# Antibody variants against VPS28

The target is the N-terminal domain of Schizosaccharomyces pombe vacuolar protein sorting-associated protein 28 homolog (VPS28): EYYDLNLLEKETSEENNFHTKNQQVREDLSILYSILVALEQLEKAFTKDAVSTSDFNSTCELLIQQWESCFSDERVTQAFGSFEDFCSKYRLQCPRAIKRIQEGISDERSQ

The starting antibody Fv, whose residues we number sequentially along each chain and mark HC (heavy) or LC (light) to distinguish them from the target's, is: VH: QVQLVQSGAEVKKPGASVKVSCKASGYTFRDYHIHWVRQAPGQGLEWMGYISTGFGRPKYNEKFRGKATMTSDTSASTAYMELSSLRSDDTAVYYCARALNMFSSMDYWGQGTTVTVSS VL: DIVMTQSPSTLSASVGDRVTITCKASQDVDSKLAWYQQKPGKAPKLLISDASSLESGVPSRFSGSGSGTEFTLTISSLQPDDFATYFCQQYKYIRYTFGQGTKLEIK

All structures and outcomes here are computed predictions, untested by experiment.

1. We begin with HC Asp31→Asn, HC Arg57→Ile and HC Asn101→Thr. The aspartate forms a salt bridge with target Arg109, the arginine hydrogen-bonds to Ser69, and HC Asn101 bonds to the backbone of target Ile101 and Gln102. Together the replacements are expected to help, and we carry them forward. HC Asn31 now bonds to the Ile105 backbone, HC Ile57 rests against Gln65, and HC Thr101 only grazes the target. HC Thr28 also gains hydrogen bonds to Asp107. We cannot credit any one replacement.

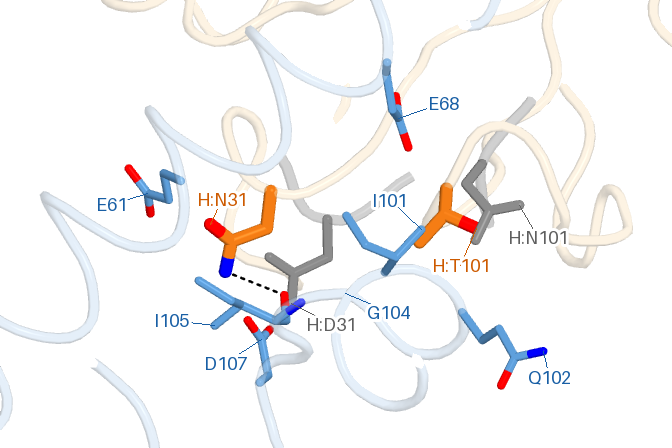
HC Asn101→Thr and HC Asp31→Asn appear with old side chains gray, new ones orange, and target residues, including Gln102 and Ile105, blue. In every panel, a dashed line is a polar contact in that particular model; only those that persist from model to model count as bonds in the text.

2. HC Met102→His changes a residue that lies against target Glu68, Phe71 and Ser72 and hydrogen-bonds to Glu68 through its backbone. This is predicted to be very harmful, so methionine stays. The antibody can no longer be placed reliably. Perhaps a rigid, polar ring cannot fill the space as a flexible, nonpolar chain does.

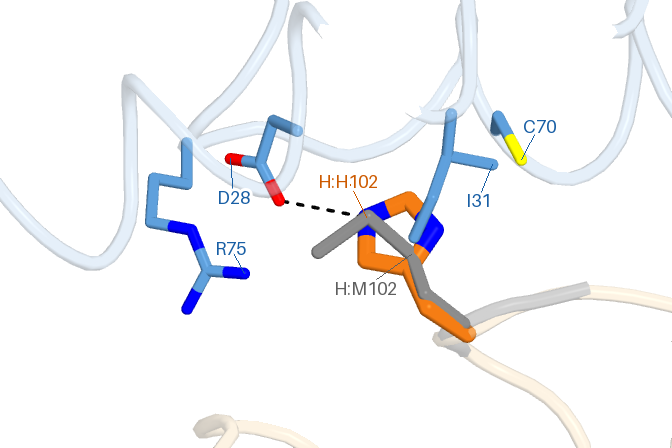
HC Met102→His is shown near target Asp28, Ile31, Cys70 and Arg75, with the old binder overlaid on the new pose.

3. HC Gly54→Arg adds a side chain where there is no consistent target contact. It is expected to hurt, and we keep glycine. The arginine forms a salt bridge with target Glu61, but HC Arg30 loses its own bridge to that residue, and HC Asn31 trades the Ile105 backbone for Asp107. The new pairing seems to compete with an existing one.

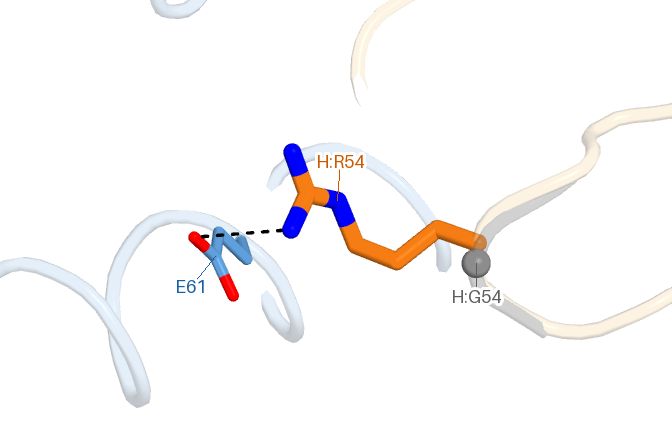
HC Gly54→Arg is shown beside target Glu61.

4. Next is HC Tyr27→Lys, where the tyrosine just brushes target Asp107. The replacement is predicted to be harmless, but offers no gain and is not kept. Lysine lies against Asp107 and bonds to its backbone, while HC Thr28 loses its bonds there and HC Arg30 swaps its Glu61 salt bridge for contacts with Ile105 and Ser106. Gains and losses plausibly cancel.

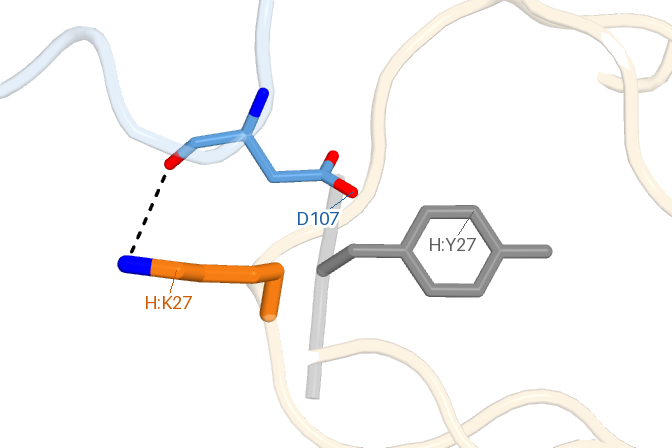
HC Tyr27→Lys is shown at target Asp107, with the old binder overlaid on the new pose.

5. This trial combines HC Met102→Arg, HC Phe103→Trp and LC Lys92→His. The methionine touches target Glu68, Phe71 and Ser72; the phenylalanine nestles among Trp67, Phe71, Phe83 and Ile101; the lysine meets Ser82 and pairs with Asp85. The set is expected to hurt badly and is dropped. No dependable arrangement emerges, possibly because charge and extra bulk disrupt the hydrophobic patch.

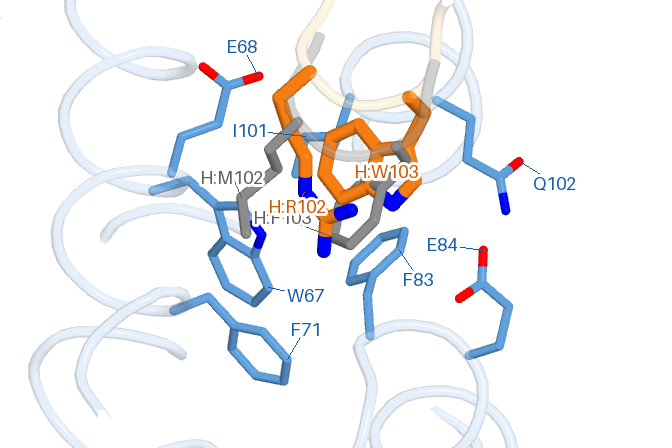
HC Phe103→Trp and HC Met102→Arg appear with target Trp67, Glu68, Phe71 and Phe83.

6. Now take LC Lys92→His alone, replacing the lysine that touches target Ser82 and forms a salt bridge with Asp85. This is predicted to be helpful, and it joins the best design so far. Histidine stays against Ser82 and adds a hydrogen bond to it. A compact polar ring may be worth more here than a flexible charge pair. The result also points to the HC replacements as the trouble in trial 5.

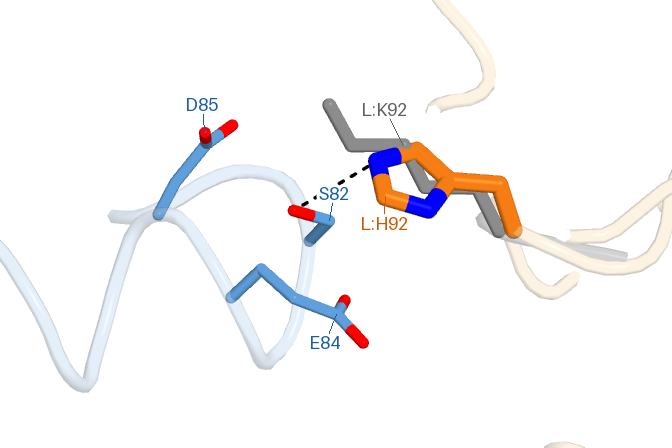
LC Lys92→His appears with target Ser82, Glu84 and Asp85.

7. HC His33→Tyr alters a hydrogen-bond partner of target Glu68. It is expected to hurt a great deal, so histidine remains. Tyrosine still bonds to Glu68 and also presses against it, but HC Thr28 lets go of Asp107 and HC Leu100 leaves Ser106. The longer side chain may push neighboring loops out of position.

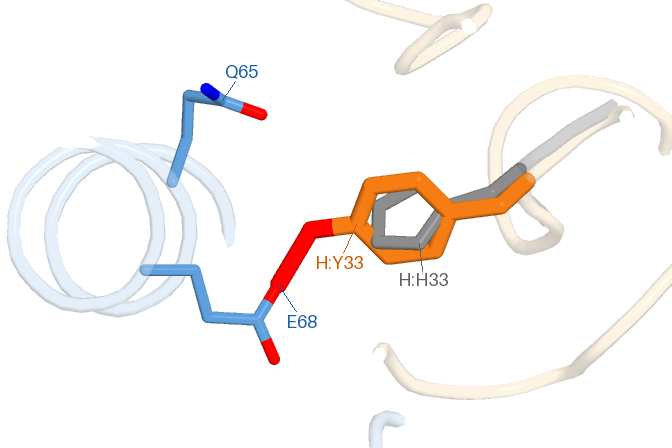
HC His33→Tyr is drawn with target Gln65 and Glu68.

8. LC Lys32→Asn shortens a residue that only skims target Glu84. It is predicted to be slightly harmful, and we leave it out. Asparagine hydrogen-bonds to Glu84, yet HC Met102 loses contact with Phe71. That lost nonpolar packing may outweigh the new bond.

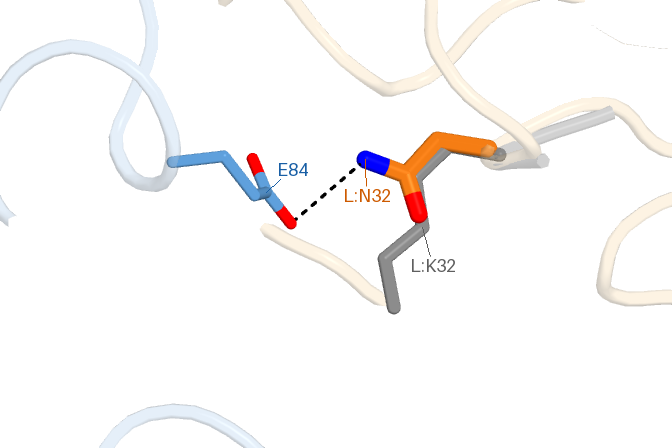
LC Lys32→Asn is drawn beside target Glu84.

9. With LC His92→Tyr, we change the ring that touches and hydrogen-bonds to target Ser82. This is expected to hurt, so we retain histidine. Tyrosine makes the same local contacts, which leaves the result unexplained at this site. The cost may lie farther away, where HC Arg30 loses its salt bridge to Glu61 and HC Phe55 its packing there.

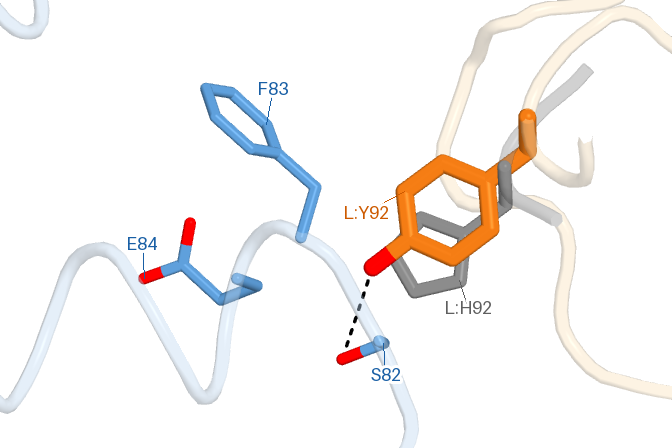
LC His92→Tyr appears with target Ser82, Phe83 and Glu84.

10. HC Leu100→Ser replaces a side chain resting on target Ser106. The predicted effect is neutral, and leucine stays. Serine bonds to the Glu103 backbone and HC Thr101 to the Gln102 backbone, while HC Thr28 loses its bonds to Asp107. This position seems to accept either packing or polar contact.

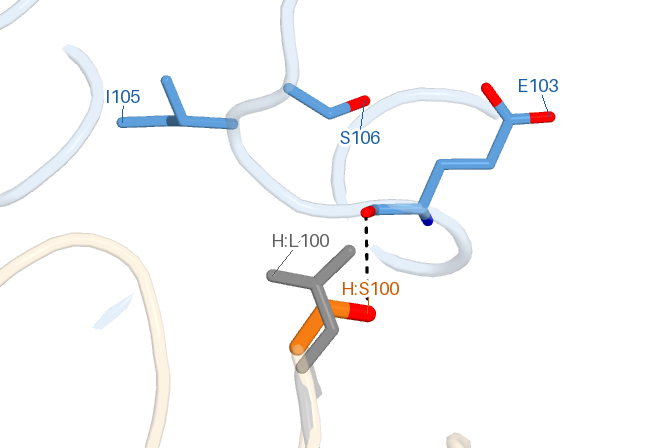
HC Leu100→Ser is shown with target Glu103, Ile105 and Ser106.

11. HC Asn31→Tyr changes the residue hydrogen-bonded to the backbone of target Ile105. It is expected to help, and we adopt it. Tyrosine spreads across Glu61, Ile105 and Ser106, and LC His92 gains a hydrogen bond to Glu84. The broad ring probably covers this surface better than a small amide can.

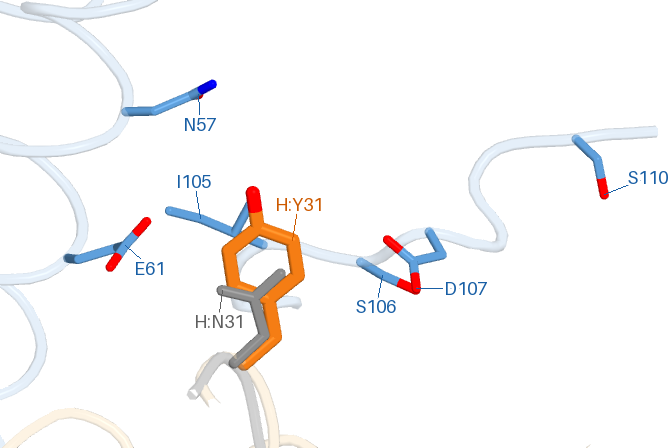
HC Asn31→Tyr is shown among target residues including Glu61, Ile105 and Ser106.

12. We now combine HC Ser52→Asn, LC Lys32→Asn and LC His92→Phe. The serine bonds to target Gln65, the lysine grazes Glu84, and the histidine bonds to Ser82 and Glu84. The combination is predicted to be very harmful and is discarded. The antibody sits differently, with HC Asn52 bonding to Gln66, LC Asn32 to Gln41, and LC Phe92 lying against Gln41, Lys44, Ala45 and Lys48. The former hydrogen bonds may help set its orientation, though we cannot separate the effects.

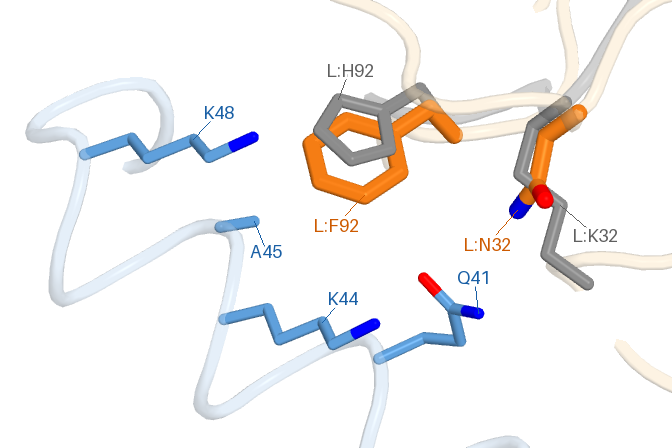
LC His92→Phe and LC Lys32→Asn appear near target Gln41, Lys44, Ala45 and Lys48, with the old binder overlaid on the new pose.

13. Consider HC Tyr31→Asn, HC His33→Arg and HC Thr101→Ile. The tyrosine covers target Glu61, Ile105 and Ser106, the histidine bonds to Glu68, and the threonine touches Glu103. These are expected to hurt severely, and none is kept. HC Asn31 bonds to Asp107 and the Ile105 backbone, HC Arg33 forms a salt bridge with Glu68, and HC Ile101 meets target Ile101 and Gln102. However, the antibody shifts and HC Ser52 loses its bond to Gln65. Crowding may compound the loss of the tyrosine.

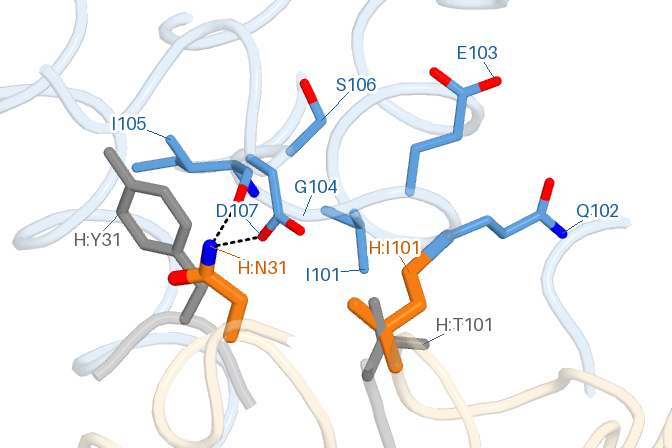
HC Tyr31→Asn and HC Thr101→Ile are drawn along target Ile101 through Asp107.

14. HC Gly54→Arg returns, now with HC Tyr31 and LC His92 in place, and the glycine still has no lasting target contact. It is predicted to be harmful and is set aside. Arginine again pairs with target Glu61, while HC Arg30 and HC Tyr31 lose their packing against it. As in trial 3, the newcomer appears to displace useful neighbors.

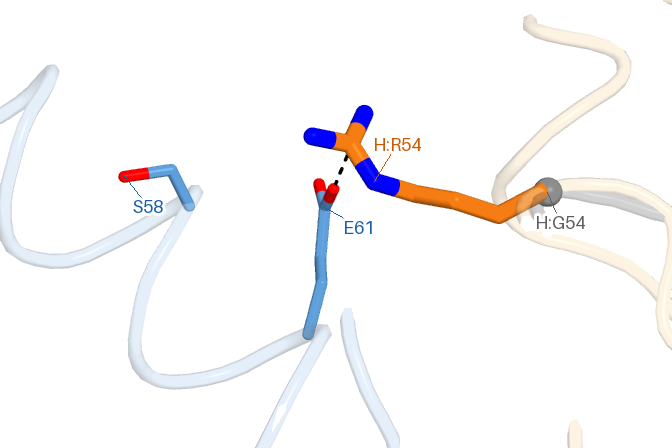
HC Gly54→Arg appears with target Ser58 and Glu61.

15. This trial joins HC Tyr31→Asn, HC Phe103→Trp and LC Ile94→Pro. The tyrosine lies over target Glu61, Ile105 and Ser106, the phenylalanine fills the patch around Trp67 and Phe71, and the isoleucine touches Ser72. Together they are expected to hurt greatly, so the best design so far stands. The complex is too uncertain to read contacts from. Removing the tyrosine undoes a predicted gain, and the larger ring or the proline may add to the cost.

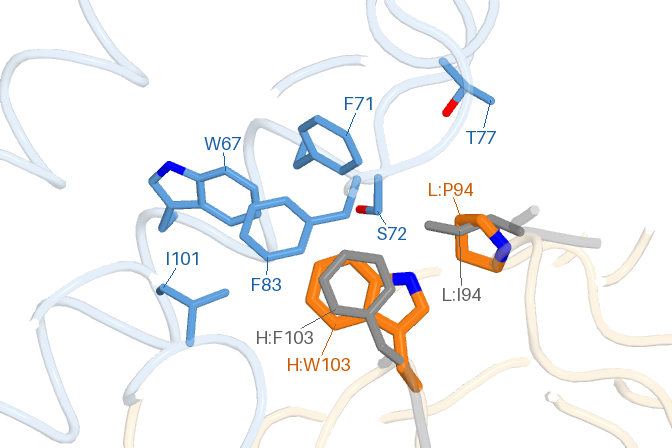
HC Phe103→Trp and LC Ile94→Pro are shown with target Trp67, Phe71, Ser72 and Phe83.

16. LC Tyr93→Lys replaces a ring lying against target Gly81 and Ser82. It is expected neither to help nor to hurt, and we keep tyrosine. Lysine reaches Thr77 instead, while LC His92 loses Glu84 and LC Ile94 loses Ser72. This part of the interface appears to tolerate some rearrangement.

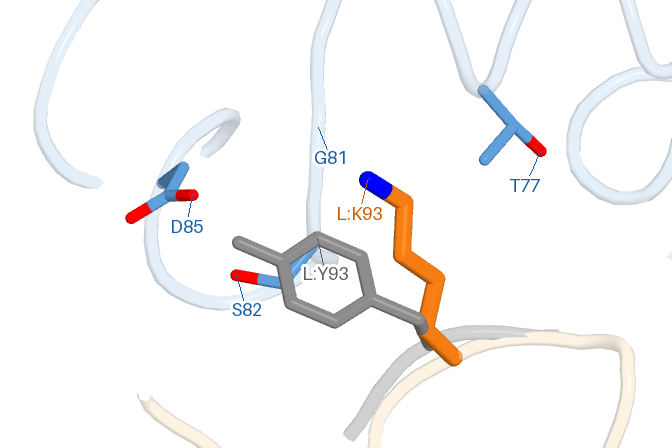
LC Tyr93→Lys is drawn with target Thr77, Gly81, Ser82 and Asp85.

17. Here we have HC Tyr31→Asn, HC Phe103→Trp and LC Tyr91→Asn. The HC residues cover the target surfaces around Ile105 and Phe71, respectively, while LC Tyr91 has no regular target partner. The set is predicted to be highly harmful and is not retained. No trustworthy placement results. Every trial containing HC Trp103 ends this way, which suggests it is too bulky, although it is never tested alone.

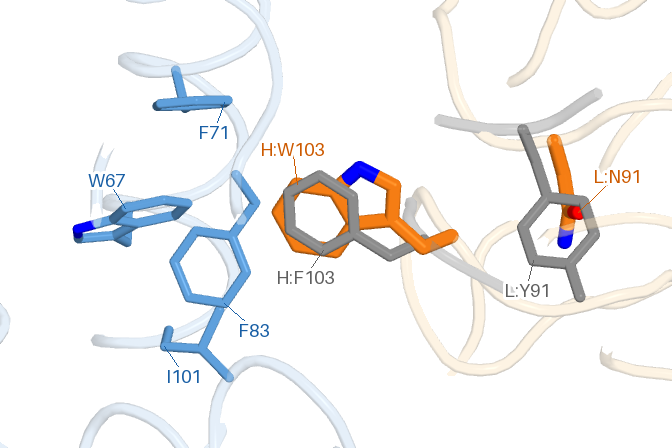
HC Phe103→Trp and LC Tyr91→Asn appear with target Trp67, Phe71, Phe83 and Ile101.

18. HC Met102→Tyr changes the side chain lying across target Glu68, Phe71 and Ser72. It is expected to hurt, and methionine stays. Tyrosine contacts Trp67, Glu68, Phe71 and Ile101 and bonds to Glu68, but HC Thr28 loses its bonds to Asp107 and HC Arg30 its packing on Glu61. Accommodating a rigid ring here probably disturbs the fit elsewhere.

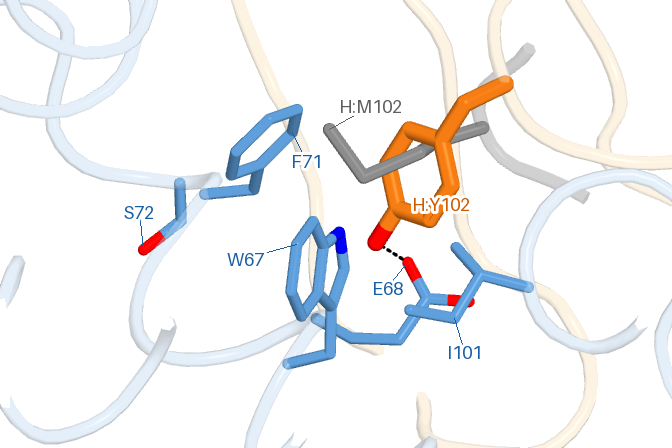
HC Met102→Tyr is shown with target Trp67, Glu68, Phe71, Ser72 and Ile101.

The best design overall comes from trial 11 and is predicted to be far better than the start, with moderate confidence in its modelled interface. It carries HC Asp31→Tyr, HC Arg57→Ile, HC Asn101→Thr and LC Lys92→His: VH: QVQLVQSGAEVKKPGASVKVSCKASGYTFRYYHIHWVRQAPGQGLEWMGYISTGFGIPKYNEKFRGKATMTSDTSASTAYMELSSLRSDDTAVYYCARALTMFSSMDYWGQGTTVTVSS VL: DIVMTQSPSTLSASVGDRVTITCKASQDVDSKLAWYQQKPGKAPKLLISDASSLESGVPSRFSGSGSGTEFTLTISSLQPDDFATYFCQQYHYIRYTFGQGTKLEIK

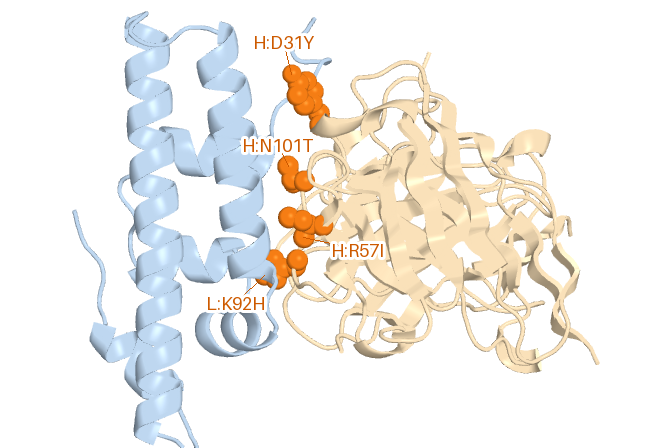
The final complex shows the target in pale blue and the binder in pale orange, with side chains that differ from the start as orange spheres.

So what does this target want? At the center, the predictions favor a flexible, nonpolar methionine at HC 102 against target Glu68, Phe71 and Ser72, beside HC Phe103 against Trp67, Phe71, Phe83 and Ile101. They favor a broad tyrosine at HC 31 over Glu61, Ile105 and Ser106, and compact, hydrogen-bonding histidines at HC 33 for Glu68 and at LC 92 for Ser82 and Glu84. HC Ile57 and HC Thr101 are supported only as part of a group, while HC 27, HC 100 and LC 93 each tolerate the one alternative tried.

The predictions disfavor rings at HC 102, tyrosine at HC 33 or LC 92, arginine at HC 54 and, less certainly, tryptophan at HC 103. They also tend to favor preserving the surrounding contacts, with HC Thr28 at Asp107, HC Arg30 at Glu61, and HC Ser52 and HC Phe55 at Gln65. A new salt bridge or hydrogen bond is not expected to help if it unsettles the fit already there.